Side-chain substitutions in a minibinder against a Legionella aromatic compounds catabolism protein

The target is a Legionella protein annotated for aromatic compounds catabolism, and the sequence used may be one domain of it. The site comprises its N-terminus, several helices and nearby loops, where hydrophobic side chains lie among many lysines. No binder described here has been made or assayed, and all structures and binding effects are predictions.

Target sequence: MDFNSSDIKKYLLKKLEKKSPLIAFCQPKIDFITEKACQIRLPLNDHTKSHLGSMGFGALAVGADLTGGLLAWFHIQKMPNNYDFCFAAAQIKFLKKPSSEVIFCCRDGDLISASLKSLQPKEKINITINVIATIESTLFEKKAAVFDLNLSIKNRGKV

Starting minibinder, 93 residues: SKKLSLKEAEKLFDEISPRILKKAKEAGVSDDLYMDIALKLWFIKQGVKDGVVDPEFLEELEQVDSSNLESFLKSSKFSRRMRKIKEYFARRN

A model of the two together, with the target as the first chain:
Amino acid sequence: MDFNSSDIKKYLLKKLEKKSPLIAFCQPKIDFITEKACQIRLPLNDHTKSHLGSMGFGALAVGADLTGGLLAWFHIQKMPNNYDFCFAAAQIKFLKKPSSEVIFCCRDGDLISASLKSLQPKEKINITINVIATIESTLFEKKAAVFDLNLSIKNRGKV
Amino acid sequence: SKKLSLKEAEKLFDEISPRILKKAKEAGVSDDLYMDIALKLWFIKQGVKDGVVDPEFLEELEQVDSSNLESFLKSSKFSRRMRKIKEYFARRN
Repeated sequence: MDFNSSDIKKYLLKKLEKKSPLIAFCQPKIDFITEKACQIRLPLNDHTKSHLGSMGFGALAVGADLTGGLLAWFHIQKMPNNYDFCFAAAQIKFLKKPSSEVIFCCRDGDLISASLKSLQPKEKINITINVIATIESTLFEKKAAVFDLNLSIKNRGKV
Repeated sequence: SKKLSLKEAEKLFDEISPRILKKAKEAGVSDDLYMDIALKLWFIKQGVKDGVVDPEFLEELEQVDSSNLESFLKSSKFSRRMRKIKEYFARRN
């Protein structure tokens, strides 16, 4: 069984969109979720663009939140304990105004996994994960934004 | 019980896993439960690859049918099998 099959990704998005109309409004697609990384896409359209024509800051934040959050969620499902997480802070560098579809990638799976394994029941930790937003081009990918997300994780103990 | 190599166990599980998903569709499970089953099967596959799944668990998975799927997934035996795998991966670097 491949967790990244089109059927499984479809069901996962359906669940997320039901829980968050904001995510549904941005029309994300999941490229893959692995132990190491998560990659998603947001289209540039009337839902995600600003009145300036490029992808709006709010849509970029949704994309980064979803990408980092899915990777954290994926690792938590493999743990024997329950965990809560949220993003307590974010720092964003805008490098290029996105005028096309944006690809979001977080490659901090090993950091998240190690943090979960070391965190004792009732403890809380803050780690920084990176989500890189890129614009596909014919010759090279170009970074549009870099998100440093403060991932706050609490171990709630065994169920 | 018979002993299986890691490759033999993987081959057996790769036959079992899609059958369970087919049985879930036949049972008419919700989309949420179907995704949960798929995630569990993916996770069990990781345990099979690392040799931490007992042949008896593979035999139990072979016995799953549309009529007993939900009760099997809720059983204490299944929960203990899953916890053993989760604890292994929680310790692995």

The binder meets the site mainly through helices 2 and 5. Every substitution is in the binder, and each variant is built on and compared with the current lead, initially the starting design.

The first variant, R83Q, replaces a helix 5 arginine that lies near the like charge of target K158. Predicted binding is essentially unchanged, and the starting design stays. Glutamine removes the charge pairing and rests on target P80, while binder K86 loses contact with target K78, so small effects may cancel.

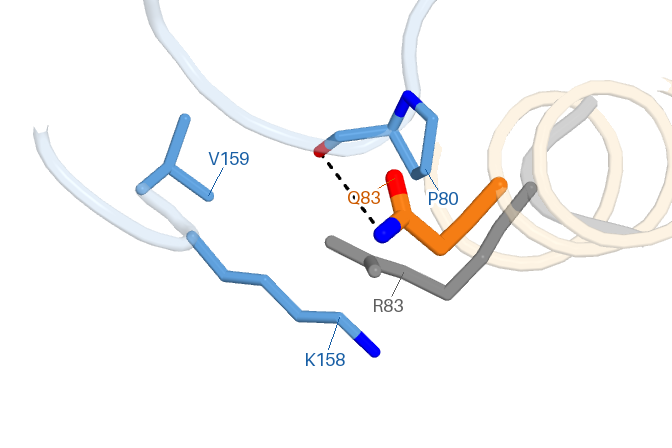
R83Q near target P80, K158 and V159, with the old side chain gray, the new one orange and target residues blue. Here and below, any dashes link polar atoms that lie close in one sampled model; the text counts only contacts that most of the models share.

W42Y alters a helix 2 tryptophan lying against target F3, F74 and K78. This variant is expected to be a stronger binder and becomes the current lead. Tyrosine keeps both phenylalanine contacts, reaches target M1 and hydrogen-bonds to its backbone. Binder L39 also gains target F74, and binder F43 gains target Q77. The smaller ring probably lets its neighbors settle closer while adding a polar anchor.

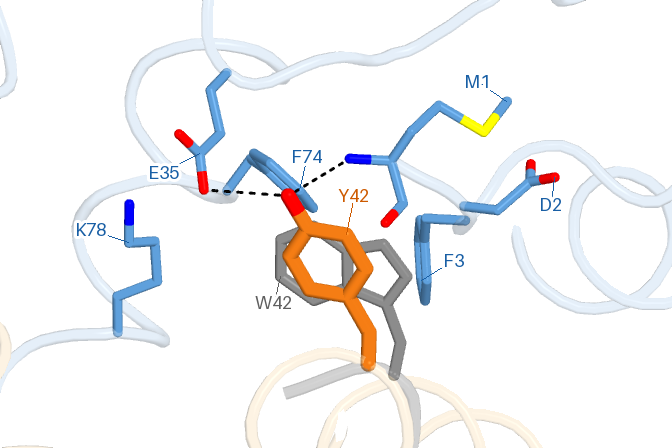
W42Y among target M1, D2, F3, E35, F74 and K78.

R83Q is next made on this lead, where the arginine hydrogen-bonds to the backbone of target P80 and touches K158. No appreciable change is predicted, and the substitution is not kept. Glutamine makes the same backbone bond, which evidently needs no positive charge.

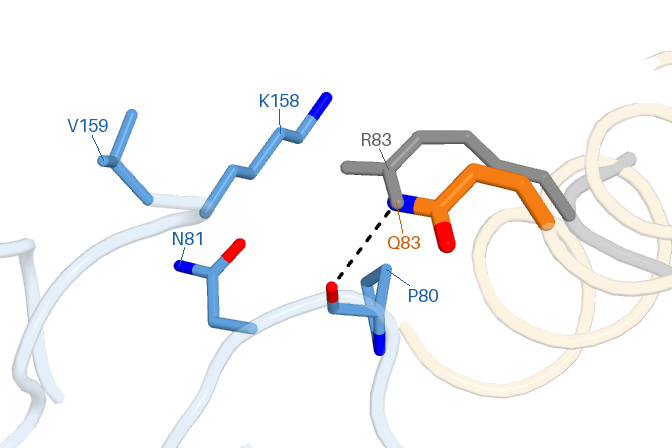
R83Q beside target P80, N81, K158 and V159.

S67F is combined with K86L. The loop serine has no persistent target contact, whereas the helix 5 lysine hydrogen-bonds to the backbone of target Q77 and lies along K78, M79 and P80. The result is a large predicted loss, and both are dropped. F67 makes no lasting contact, L86 retains only target K78, and binder F89 loses its hydrogen bond to target K117. Leucine's inability to replace the lysine's polar tip is a plausible cause, although S67F may contribute.

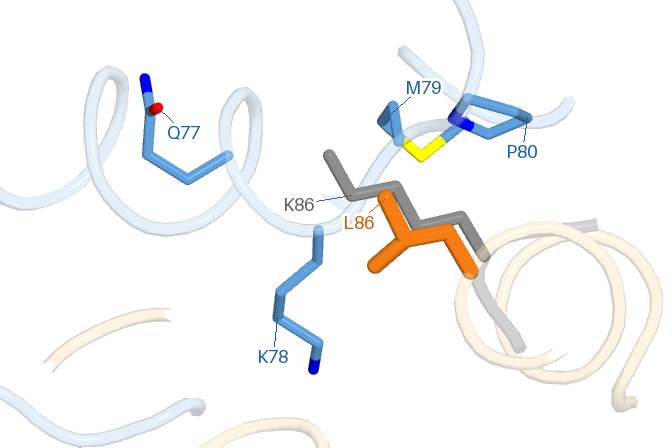
K86L with target Q77, K78, M79 and P80.

D32Y and A38M change two helix 2 residues, which touch target K15 and I8, respectively. The variant is expected to be a much weaker binder and is discarded. It has no reliably modelled placement, so new contacts cannot be assigned. Removing an acid beside a lysine could hurt, as could crowding the space over target I8.

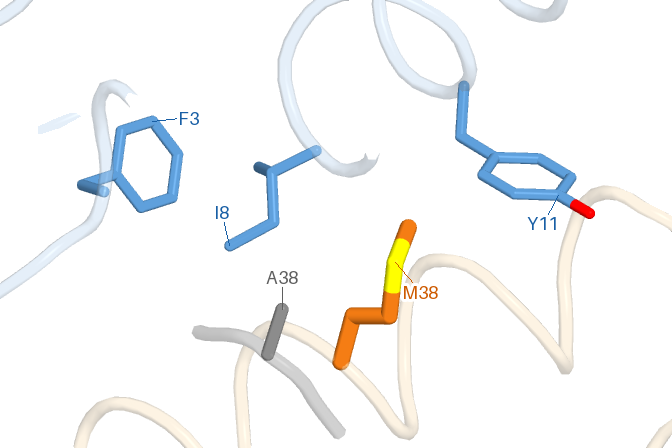
A38M near target F3, I8 and Y11.

A38I is paired with R83F, replacing the alanine against target I8 and the arginine at target P80 and K158. A predicted loss follows, and the lead stands. I38 still touches target I8, and F83 meets P80 and K158 without the backbone hydrogen bond. Binder L39 loses target F74 and Q77, and binder E87 loses P80. Extra bulk at 38 may lift helix 2, but the two substitutions cannot be separated.

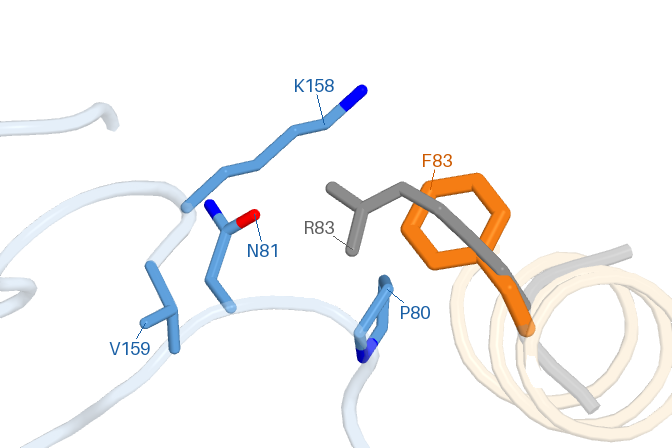
R83F beside target P80, N81, K158 and V159.

Y34F removes the hydroxyl from a helix 2 ring resting on target Y11. The prediction is about level, so tyrosine stays. Phenylalanine keeps that contact and also touches target I8, suggesting that the ring does the work here.

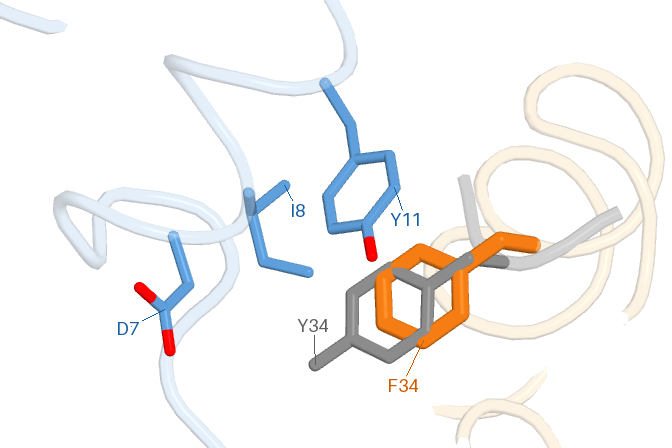
Y34F with target D7, I8 and Y11.

Y34F is then joined by Y42F. Binder Y34 touches target Y11, while Y42 contacts target M1, F3 and F74 and hydrogen-bonds to the M1 backbone. This pair is expected to give a weaker binder and is rejected. F34 keeps its partner, and F42 keeps its packing and adds target D2, but the hydrogen bond disappears, as does the contact of binder L39 with target F74. Since Y34F alone is neutral on this lead, the missing hydroxyl at 42 is the likely cause.

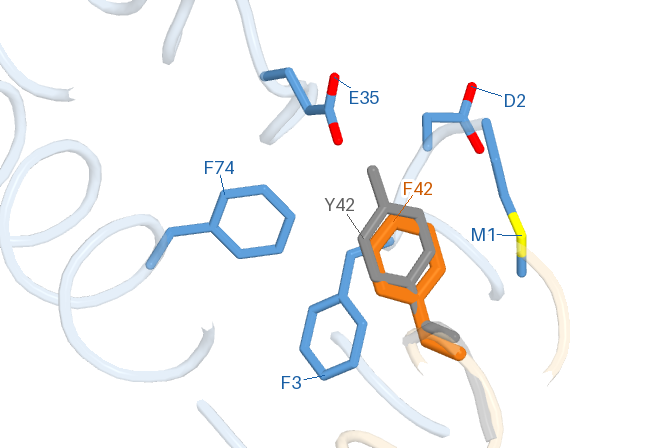
Y42F among target M1, D2, F3, E35 and F74.

K40N replaces a helix 2 lysine that has no stable contact with the target. It brings a predicted gain and enters the current lead. Asparagine makes no stable contact either, so the contacts do not explain the result. Less positive charge may suit this lysine-rich site.

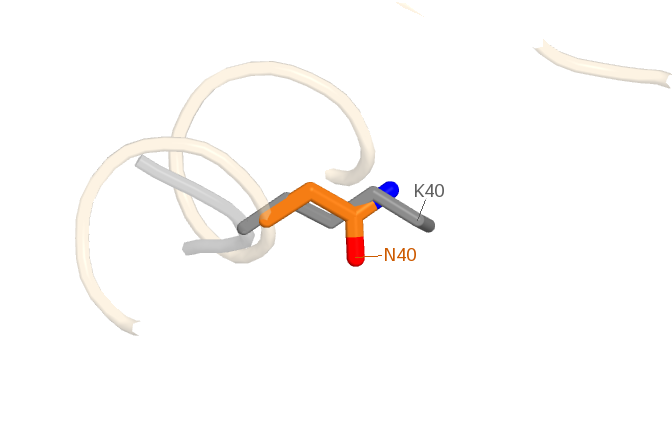
K40N, with no target residue close enough to be drawn.

Y34F is combined with G47A, both in helix 2, where the tyrosine touches target Y11 and the glycine has no regular partner. Predicted binding holds steady, and neither is retained. F34 stays on target Y11, and A47 adds no contact. Alanine generally favors helices more than glycine does, but no benefit shows here.

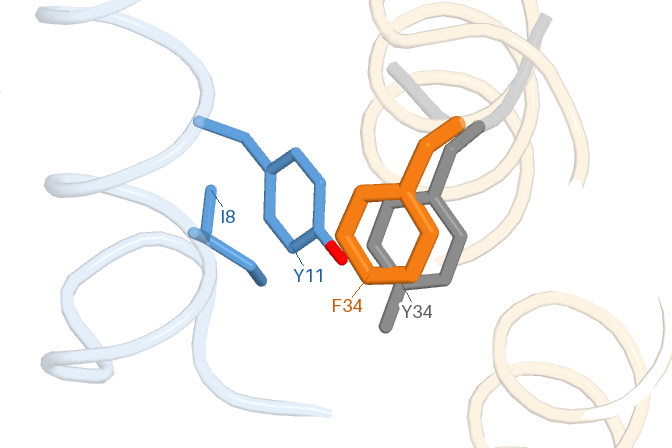
Y34F beside target I8 and Y11.

Y34F is also made alone on the lead carrying N40, with the tyrosine still against target Y11. Again there is no predicted change of note, and the lead remains. Phenylalanine preserves the contact, consistent with a dispensable hydroxyl.

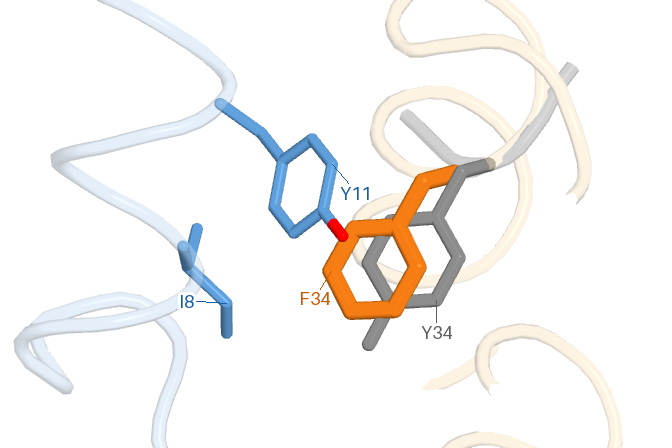
The single substitution Y34F with target I8 and Y11.

K49A accompanies R83Q. The helix 2 lysine has no sustained target contact, while the arginine hydrogen-bonds to the backbone of target P80 and lies against P80 and K158. The variant is expected to be a stronger binder, and both are carried forward. A49 makes no contact, and Q83 preserves the P80 interactions without the like-charge pairing. Binder Y34, M35 and L41 gain contacts with target I8, K15 and M1, respectively. Removing two positive charges may ease the approach. R83Q alone is neutral on earlier leads, which points toward K49A or the combination, but K49A is never isolated.

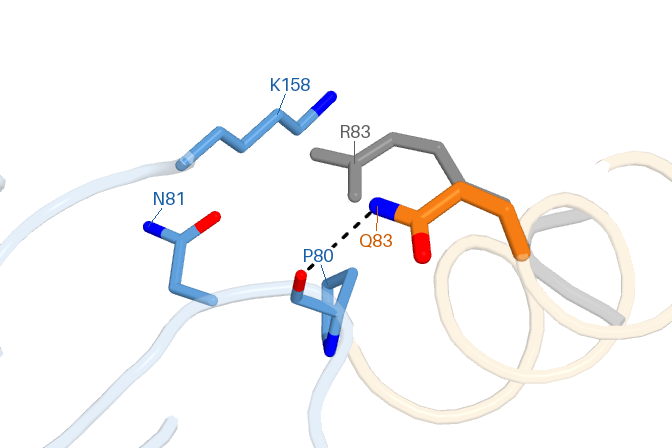
R83Q near target P80, N81 and K158.

P18E and M35V replace a helix 1 proline with no consistent target contact and a helix 2 methionine spanning target F3, I8, Y11, L12 and K15. The outcome is a predicted gain, making this the current lead. E18 has no direct partner. V35 gives up target F3 and I8, keeps the others and adds W73. Binder A38 now reaches target F3, D31 forms a salt bridge with target K18, and D14 hydrogen-bonds to the target M1 backbone, although binder L41 loses M1. Valine may seat helix 2 more closely, and glutamate may regularize helix 1 while adding negative charge. Their shares are unresolved.

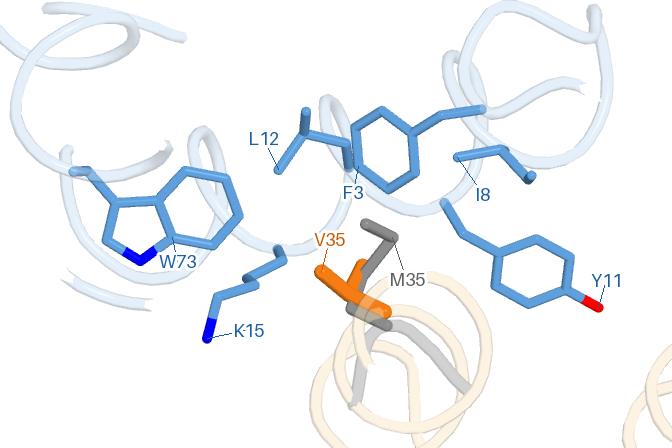
M35V among target F3, I8, Y11, L12, K15 and W73.

Y42W is made with F89D. In this lead, the tyrosine contacts target M1, F3, E35 and F74 and hydrogen-bonds to E35. The helix 5 phenylalanine lies on target K78 and makes a backbone hydrogen bond with K117. A much weaker binder is predicted, and neither is adopted. W42 adds target K78 but lacks the E35 bond, and D89 only grazes K117. Binder F43 loses target Q77, and binder Q46 loses its hydrogen bonds to target E35 and K78. Tryptophan may disturb this polar network, while aspartate cannot cover the hydrocarbon stem of a lysine as a ring can, so both may contribute.

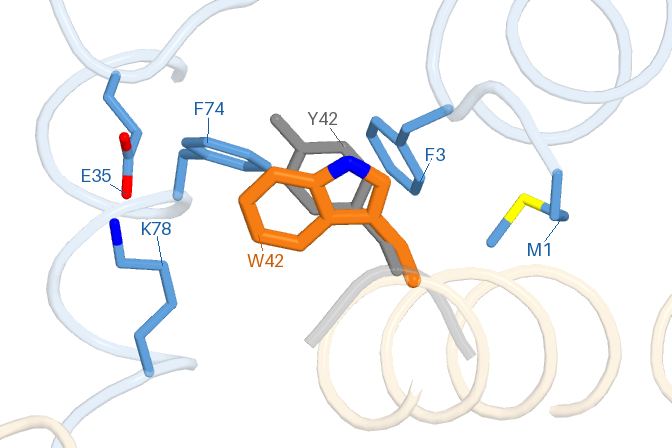
Y42W among target M1, F3, E35, F74 and K78.

K86D reverses the charge of the lysine that hydrogen-bonds to the backbone of target Q77 and runs along K78, M79 and P80. The predicted loss is large, and the lysine stays. No dependable binding arrangement emerges. Aspartate is short and, like leucine, cannot donate a side-chain hydrogen bond to a backbone carbonyl, which probably matters more here than overall charge.

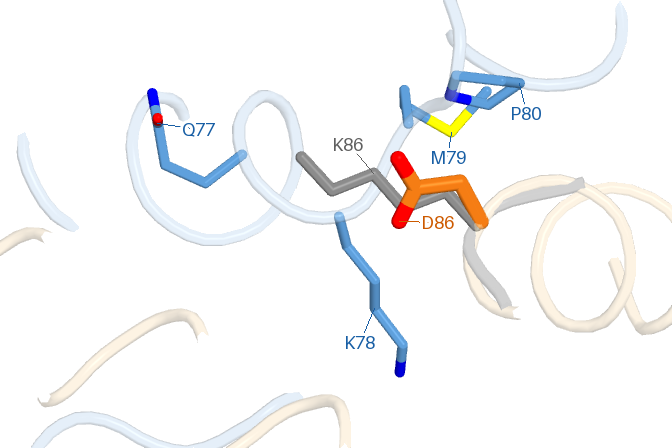
K86D laid onto the lead's pose, with target Q77, K78, M79 and P80.

The best design carries P18E, M35V, K40N, W42Y, K49A and R83Q. It is expected to be a much stronger binder than the starting design, and its interface is modelled with confidence.

Final sequence: SKKLSLKEAEKLFDEISERILKKAKEAGVSDDLYVDIALNLYFIKQGVADGVVDPEFLEELEQVDSSNLESFLKSSKFSRRMQKIKEYFARRN

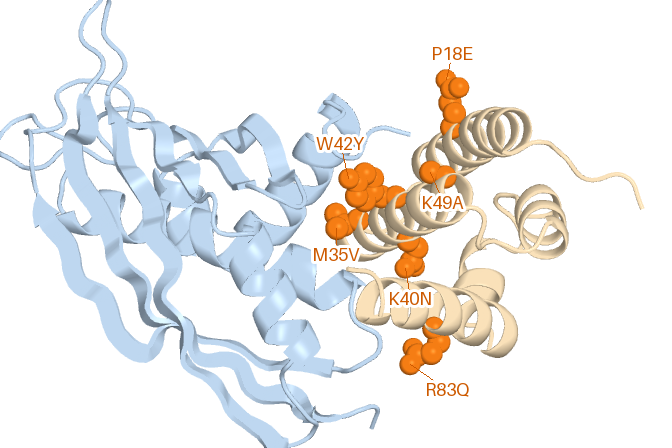
The final complex, with the target pale blue, the binder pale orange and side chains that differ from the start as orange spheres.

The predictions favor a closely fitted helix 2 over the target's hydrophobic surface. Binder position 34 takes either tyrosine or phenylalanine against target Y11, and V35, A38 and L39 cover target F3, I8, L12, W73 and F74. Position 42 prefers tyrosine, whose ring packs on target F3 and F74 while its hydroxyl finds a polar partner. Around this core, binder D31 and D32 pair with target K18 and K15, and Q46 bonds to target E35 and K78.

On helix 5, the predictions favor lysine at 86 for the target Q77 backbone, glutamine or arginine at 83 for the target P80 backbone, and keeping F89 against target K78. Less positive charge at binder positions 40 and 49 appears helpful, but that preference does not extend to 86. Best avoided are aspartate at 86 and tryptophan or phenylalanine at 42 and, on the weaker evidence of paired substitutions, leucine at 86, bulk at 38, aromatic rings at 32 or 83, and aspartate at 89.